Reshaping a minibinder against a VOC domain protein

The target was a VOC domain-containing protein, possibly one domain of a longer chain. Its binding site combined helices, strands and loops, with hydrophobic patches set among charged side chains.

Target sequence: MASLLSRPPQRLHHHAYVVKDQEANRHFFEDILGIPLAATWCEQHFNTWVNRDVAFCHTFYSLGDGGALAFFSFADDEVYRKTQAEKPAEIGAFDHVAFKVDDATYDELVARLKQAGEPVRETDHGYCRSMYCTSPDGLVVEFTVDPPDAARIEAIRRADAHAELARWMAGDHRTNNDLRAHTA

The binder had 70 residues and met the site with two helices.

Starting sequence: GLTKAEKLAEAAAAYKKATGNYQDGAFDWKYGVENPGKVSEERTQELLDALKQARADHIQAYDNFLEARK

Predicted complex (target, then binder):
């Protein structure tokens, strides 16, 4: 059987999302959420979608583990529109980025969003709590606090990960989420 | 009428309201698709239609805000 990598990737280096306006995005992530702008890269490359040189900008916002959330913007409106074409509205209900935070940071983020008048939706799953906010460009951002027994749950799920995947692939879609069941 | 600052504040408020409507629309439609015993198929389709409109409104409100900022 093929072996796993000798050393796993160390951490997520960055995630990327296309934005229309870099300053509106900076205000949301840095001024409101308090996540610092760490880099602004400006580049220009020939772009075959429009058959001309296109300038683009990459901004990076630092996370606590050294990773970043990164954003592309284009000086070319046609390129921007092409990146937005055919994105179904349904994606906004599922696709999102989620960050682990502690309870104190969670409360601070909620307070910051409310003070800024930004919509926030909180969900208490019983096994963890999450809050969701939406960037100017429609990126859904989740901040979640892990449950106290997260390590136990992770160990159990790691042990049965392949068996549960094989079960799913065989058409047996029964739930296995009882490890995270609520208690009163 | 309104000053430039007042127009910008109005556009910002409209954008934030549209953002909330889009956020709620996404959660409501997802709840419908995940809970067919509690939300009828017809209602779930209404929620999808509302989500599509809320996304379009959010995009337009953001564009209006960026225009007002100029």
């Amino acid at each position: 059987m093929a072996s796993l990598l000798s050393r796993p990737p160390q951490r997520l280096h960055h995630h990327a999302y296309v934005v229309k306006d870099q300053e509106a995005n900076r205000h949301f992530f840095e001024d409101i959420l308090g996540i610092p702008l760490a880099a602004t890269w400006c580049e220009q490359h020939f772009n075959t979608w429009v058959n001309r040189d296109v300038a683009f900008c990459h901004t990076f916002y630092s996370l606590g583990d050294g990773g970043a959330l990164a954003f592309f913007s284009f000086a070319d409106d046609e390129v921007y529109r092409k990146t937005q074409a055919e994105k179904p509205a349904e994606i906004g209900a599922f696709d999102h980025v989620a960050f682990k935070v502690d309870d104190a940071t969670y409360d601070e983020l909620v307070a910051r969003l409310k003070q800024a008048g930004e919509p926030v939706r909180e969900t208490d799953h019983g096994y963890c709590r999450s809050m969701y906010c939406t960037s100017p460009d429609g990126l859904v951002v989740e901040f979640t606090v892990d449950p106290p027994d997260a390590a136990r749950i992770e160990a159990i799920r790691r042990a049965d990960a392949h068996a549960e995947l094989a079960r799913w692939m065989a058409g047996d879609h029964r739930t296995n989420n009882d490890l995270r069941a609520h208690t009163a | 009428g309104l000053t430039k600052a007042e127009k910008l504040a109005e556009a910002a408020a409209a954008y934030k309201k549209a953002t909330g409507n889009y956020q709620d629309g996404a959660f409501d439609w997802k709840y419908g698709v995940e809970n067919p015993g509690k939300v009828s198929e017809e209602r779930t389709q209404e929620l999808l239609d509302a989500l599509k409109q809320a996304r379009a409104d959010h995009i337009q409100a953001y564009d209006n805000f960026l225009e007002a900022r100029k």

All structures and shifts in binding described here were computed, and none was checked by measurement. Each mutant was made from the best design so far, called the reference, and compared with it. Every change was to the binder.

The first mutant was p.Tyr62Lys, in helix 2, where the tyrosine rested against target Ala24, Pro136 and Asp137. Introduced into this binder, the change was a large predicted setback for binding. No reliable bound arrangement emerged, suggesting that a flexible, charged lysine could not replace a broad ring against alanine and proline.

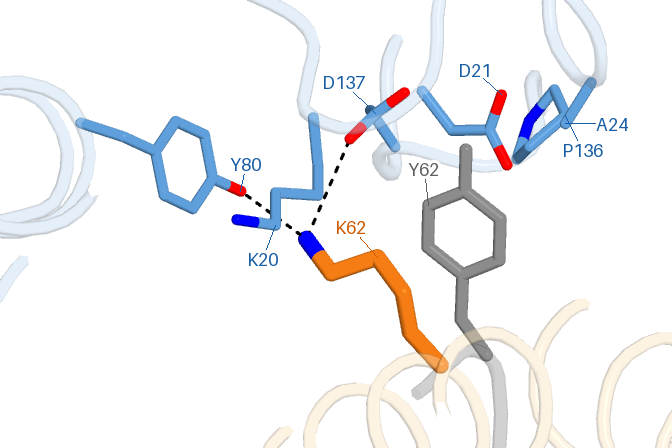
Binder p.Tyr62Lys near target Ala24, Pro136 and Asp137, with the old side chain gray, the new one orange and target residues blue. Throughout, dashed lines are the polar contacts of just the one model drawn; the text counts only contacts that most of the models share.

In helix 1, p.Trp29Tyr replaced a ring touching target Glu90, Ala93 and Phe94. Given this change, the binder was expected to bind better, and it became the reference. Tyr29 kept the first two contacts, while binder Val33 now reached target Phe94 and binder Lys52 met target Ala89. The smaller ring may have let its neighbours settle closer.

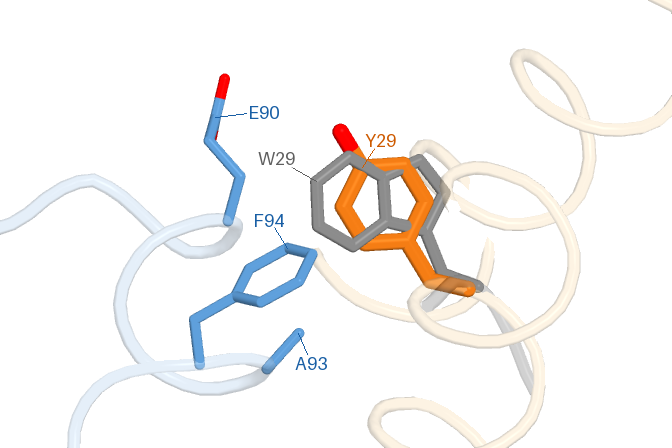
Binder p.Trp29Tyr beside target Glu90, Ala93 and Phe94.

Next came p.Phe27Val, p.Lys52Arg and p.Arg55Gln. Phe27, in helix 1, lay against target Arg121 and Tyr132. In helix 2, Lys52 and Arg55 touched target Ala89, and Arg55 also hydrogen-bonded to the backbone of target Lys87. Predicted affinity decreased. Arg52 gained a salt bridge to target Glu90, but Val27 had no lasting contact and Gln55 lost the backbone bond, which probably outweighed the gain.

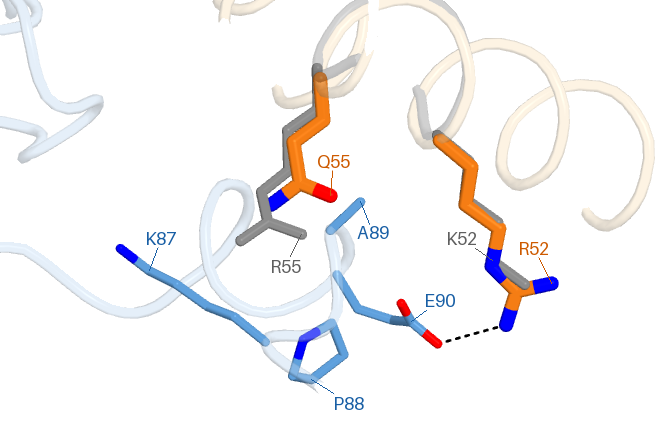
Binder p.Lys52Arg and p.Arg55Gln beside target Lys87 through Glu90.

The pair p.Gln23Tyr and p.Leu66Arg altered both helices. Gln23 touched target Pro119 and hydrogen-bonded to Thr134, while Leu66 leaned on target Lys20 and Asp21. This was a large setback for modelled binding, with no dependable placement. A rigid ring at 23 or a positive charge near target Lys20 could have been responsible.

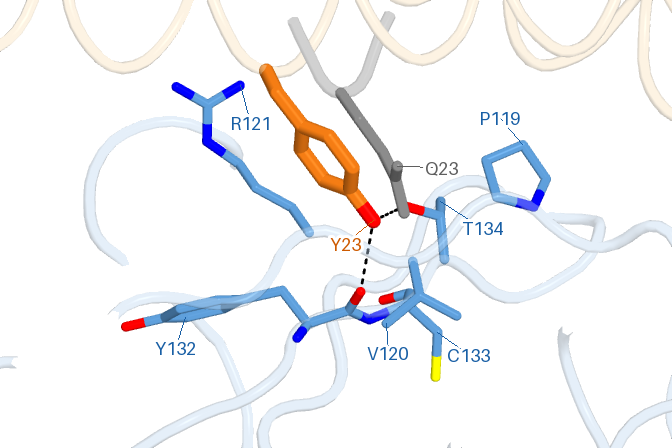
Binder p.Gln23Tyr near target Pro119, Tyr132 and Thr134.

Another mutant combined p.Tyr15Leu, p.Phe27Asp and p.Lys52Tyr. The old residues contacted, respectively, target Pro136, the Arg121 and Tyr132 pair, and Ala89. The binder was predicted to bind better, and all three changes were carried forward. Leu15 only grazed target Pro136, and Asp27 formed a salt bridge with target Arg121. Tyr52 lay along target Pro88, Ala89 and Glu90, hydrogen-bonding to the Ala89 backbone and to Glu90. A ring tipped with a hydroxyl plausibly suited this partly polar stretch, though its contribution was not isolated.

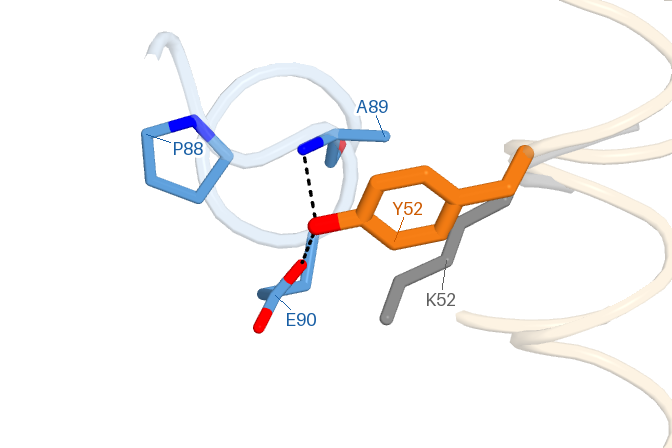
Binder p.Lys52Tyr beside target Pro88, Ala89 and Glu90.

Within helix 1, p.Gln23Met and p.Ala26Met replaced a glutamine bonded to target Thr134 and an alanine touching target Ala93. Computed affinity increased, making this the reference. Met23 spread across target Pro119, Arg121, Tyr132, Cys133 and Thr134, and Met26 reached target Gly92, Ala93 and Val140. Target Arg121 traded its bridge with binder Asp27 for a hydrogen bond to the backbone of binder Gly20. Together, the flexible, nonpolar methionines probably filled the space over the strands more fully.

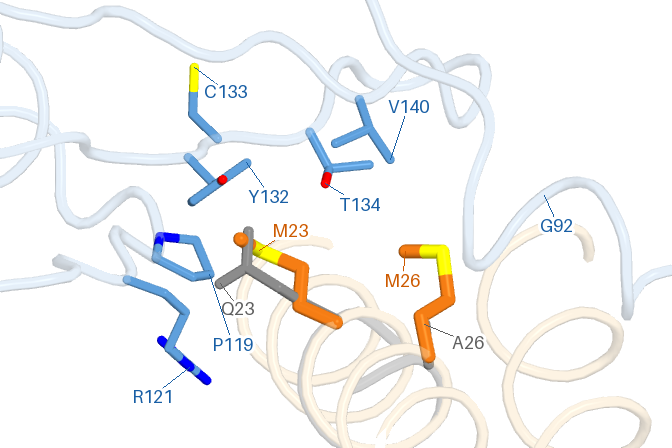
Binder p.Gln23Met and p.Ala26Met among target Gly92, Pro119, Tyr132, Thr134 and Val140.

Then p.Leu15Tyr, p.Arg55His and p.Leu66His were combined. Leu15 brushed target Pro136, Arg55 bonded to target Lys87, and Leu66 touched target Lys20 and Asp21. The set was a major predicted setback, leaving the complex uncertain. Since earlier references had accommodated Tyr15, the histidines seemed the likelier cause.

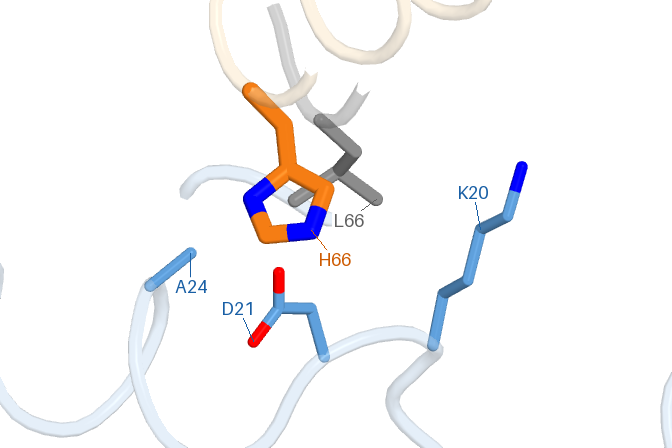
Binder p.Leu66His near target Lys20, Asp21 and Ala24.

The next set was p.Lys16Gln, p.Leu48Met and p.Tyr52Met. Lys16, in helix 1, bonded to the backbone of target Ala116 and touched Gly117 and Glu118, while Leu48 and Tyr52 both met target Glu90. With these changes the binder was expected to bind far worse, and it could not be reliably placed. Losing hydrogen bonds on both helices may have explained this.

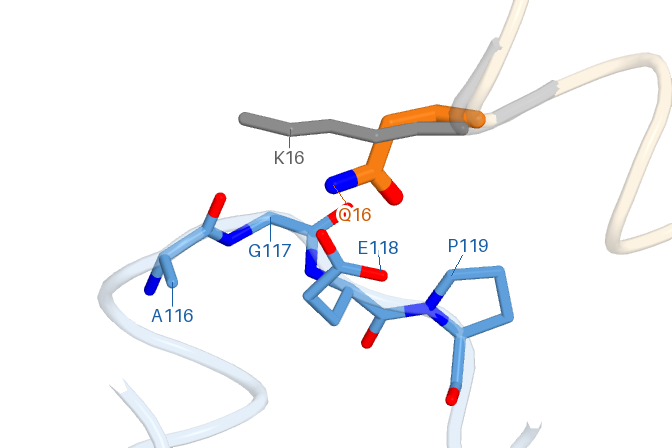
Binder p.Lys16Gln, overlaid on the reference pose, near target Ala116 through Pro119.

On its own, p.Arg55Ile replaced the arginine that touched target Ala89 and bonded to the Lys87 backbone. Predicted affinity fell sharply, and no convincing complex formed. A short, branched hydrocarbon cannot donate that hydrogen bond, a likely reason for the drop.

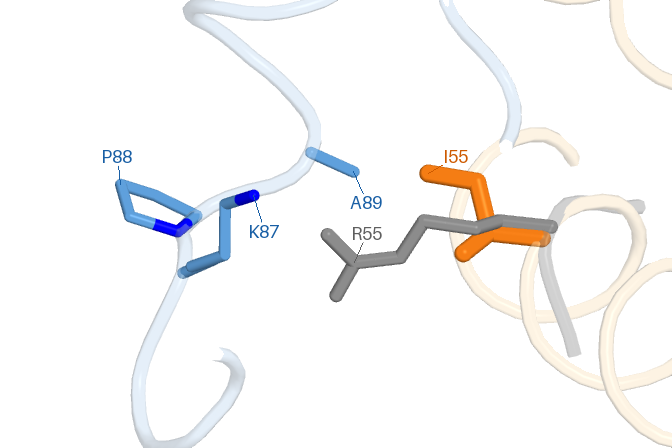
Binder p.Arg55Ile, overlaid on the reference pose, near target Lys87, Pro88 and Ala89.

The same arginine, with the same contacts, underwent p.Arg55Glu. This was a large setback for computed binding, again without a trustworthy structure. Polarity alone was apparently insufficient, as glutamate offers no donor to a backbone carbonyl and brings negative charge near target Glu90.

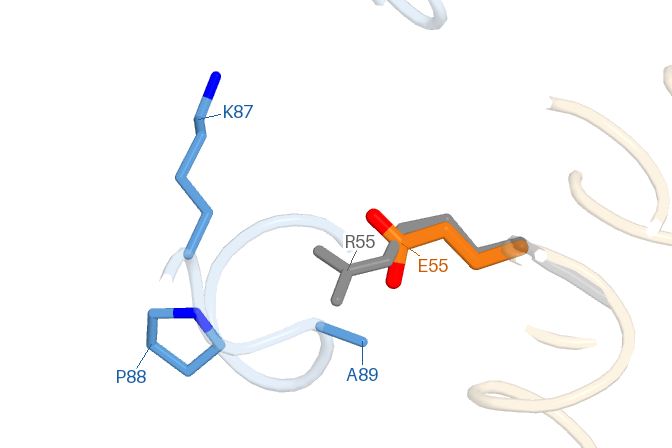
Binder p.Arg55Glu, overlaid on the reference pose, near target Lys87, Pro88 and Ala89.

Together, p.Leu15Tyr, p.Tyr52Phe and p.Arg55Asn altered a faint contact with target Pro136 and the hydrogen bonds to target Ala89, Glu90 and Lys87. The binder was predicted to bind much worse, and its position was unresolved. Removing the hydroxyl at 52 while shortening residue 55 may have loosened helix 2.

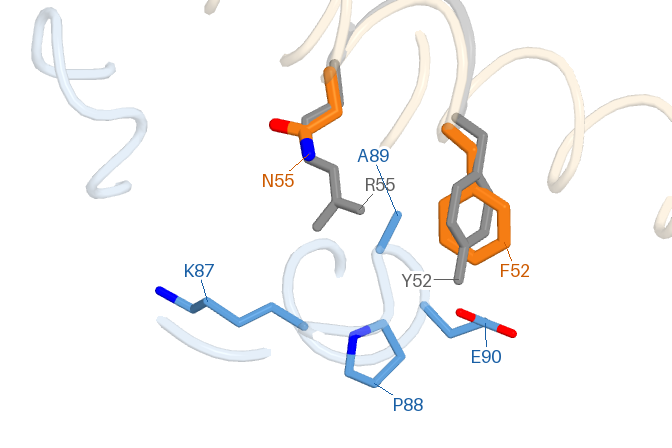
Binder p.Tyr52Phe and p.Arg55Asn, overlaid on the reference pose, beside target Lys87 through Glu90.

In helix 1, p.Tyr22Asn replaced a ring that just skimmed target Gly138. Modelled affinity decreased. Asn22 made no persistent contact, binder Val33 lost target Phe94, and binder His58 lost target Pro136. The tyrosine may have supported the interface indirectly, since its own contact explained little.

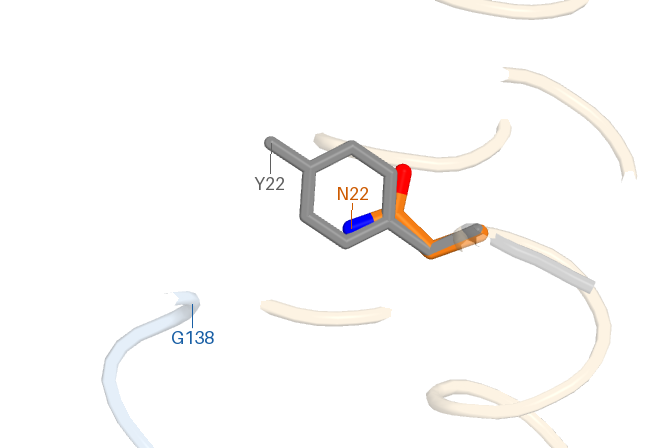
Binder p.Tyr22Asn near target Gly138.

Next were p.Lys30Glu, p.Val33Asp and p.Tyr52Ile. Lys30 and Val33, in helix 1, rested on target Phe94, and Tyr52 spanned target Pro88 through Glu90. The combination was a predicted setback. Glu30 still touched the target's ring, but Asp33 hardly did, and Ile52 kept only target Ala89. Both an acid beside a hydrophobic ring and the missing tyrosine bonds could have contributed.

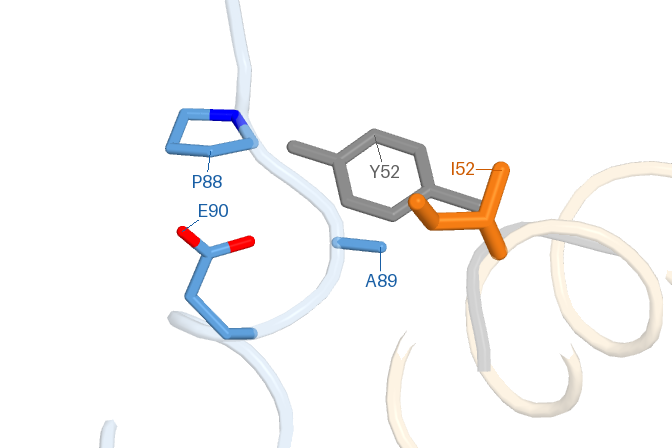
Binder p.Tyr52Ile beside target Pro88, Ala89 and Glu90.

With p.Met23Gln and p.Tyr52Arg, the residues covering the target's strands and its Pro88 through Glu90 stretch were both replaced. The binder was expected to bind worse. Gln23 bonded to the backbone of target Tyr132, and Arg52 formed a salt bridge with target Glu90. Target Arg121 returned to binder Asp27, leaving Gly20 and Asp24. The new polar links apparently did not repay the lost packing.

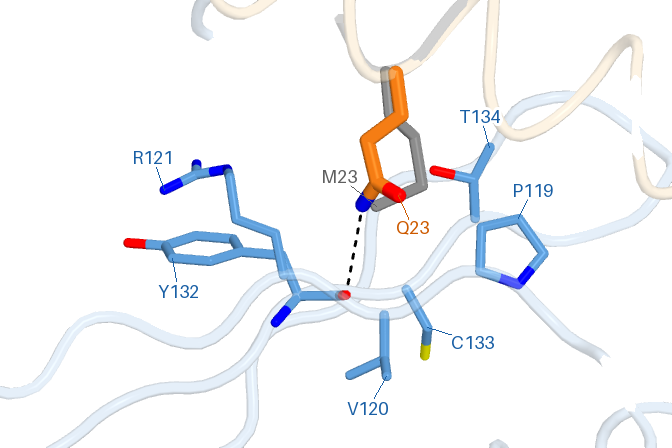
Binder p.Met23Gln near target Pro119, Arg121, Tyr132 and Thr134.

The single change p.Glu34Tyr replaced a helix 1 residue that scarcely reached target Phe94. Predicted affinity decreased, even though Tyr34 settled against that ring. The contacts did not explain the result.

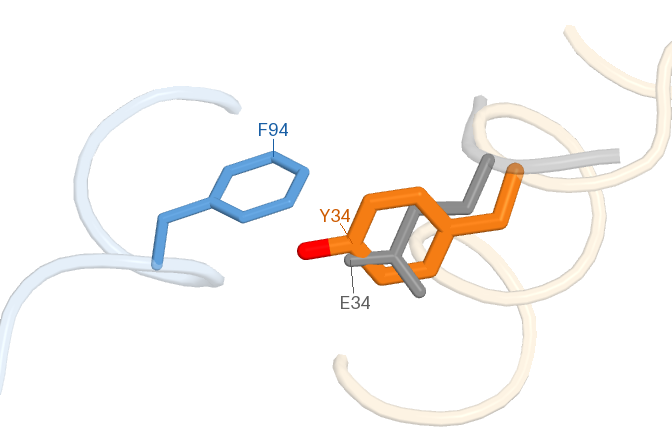
Binder p.Glu34Tyr beside target Phe94.

Another pair was p.Met23Gln and p.His58Phe. Met23 covered the strands around target Tyr132, and His58, in helix 2, touched target Pro136. This was a large predicted setback, with no credible docking. Gln23 had allowed a defined complex before, so the bulkier ring at 58, or the combination, was the suspect.

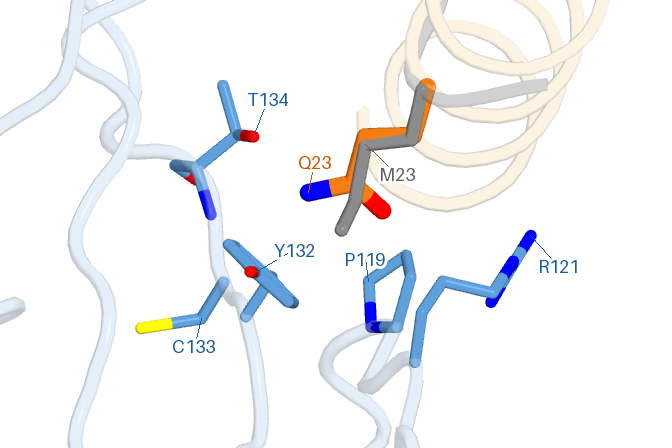
Binder p.Met23Gln, overlaid on the reference pose, near target Pro119, Tyr132 and Thr134.

The changes p.Met26Ala and p.Arg55Gln shortened the methionine on target Gly92, Ala93 and Val140 and the arginine bonded to target Lys87. So altered, the binder was predicted to bind worse. Ala26 retained only target Ala93, and Gln55 only target Ala89, suggesting that reach mattered at one or both positions.

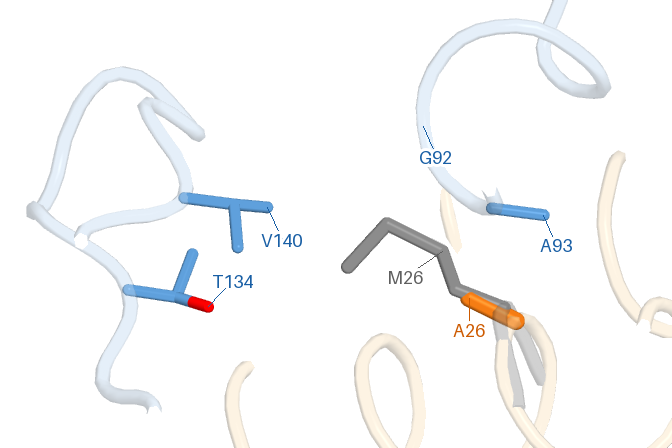
Binder p.Met26Ala near target Gly92, Ala93 and Val140.

In helix 2, p.Tyr52Phe and p.Arg69Met replaced residues that hydrogen-bonded to target Ala89 and Glu90 and formed a salt bridge with target Asp21, respectively. Computed affinity dropped steeply, and the bound geometry was uncertain. Neither new side chain could make those polar links, which probably mattered, though the two effects were not separated.

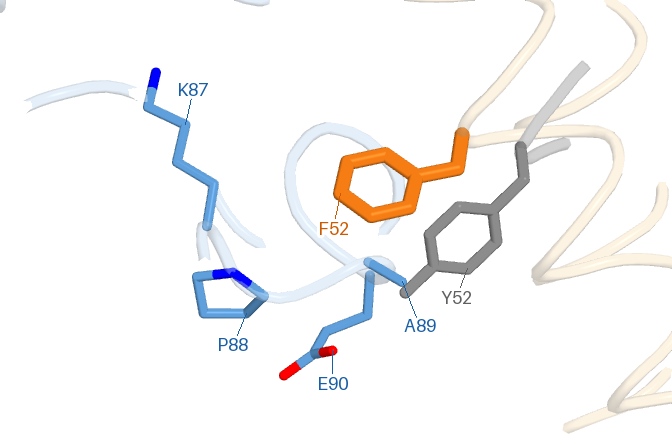
Binder p.Tyr52Phe beside target Lys87 through Glu90.

The best design carried p.Tyr15Leu, p.Gln23Met, p.Ala26Met, p.Phe27Asp, p.Trp29Tyr and p.Lys52Tyr. It was predicted to bind far better than the starting design, with a confidently modelled interface.

Final sequence: GLTKAEKLAEAAAALKKATGNYMDGMDDYKYGVENPGKVSEERTQELLDALYQARADHIQAYDNFLEARK

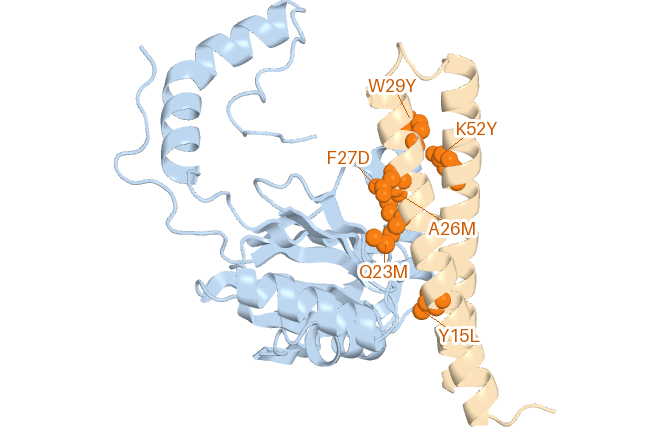
The whole final complex, with the target pale blue, the binder pale orange and side chains that differ from the start as orange spheres.

On binder helix 1, the predictions favored flexible, nonpolar side chains at 23 and 26, as a methionine pair over the target's strands, and tyrosine over tryptophan at 29. They also favored keeping Tyr22 and Glu34. Around these, Lys16 bonded to the target backbone, Asp24 paired with target Arg121, and Lys30 and Val33 covered target Phe94.

On helix 2, the clearest preferences were for Arg55, a long hydrogen-bond donor reaching the backbone of target Lys87, and for the ring of Tyr62 against target Pro136. Combined changes also pointed, less directly, to Tyr52 with its hydroxyl, His58, nonpolar Leu66 and positively charged Arg69. The predictions argued against shortening residue 55, swapping broad packing for isolated polar links, or assuming that an added aromatic contact would help.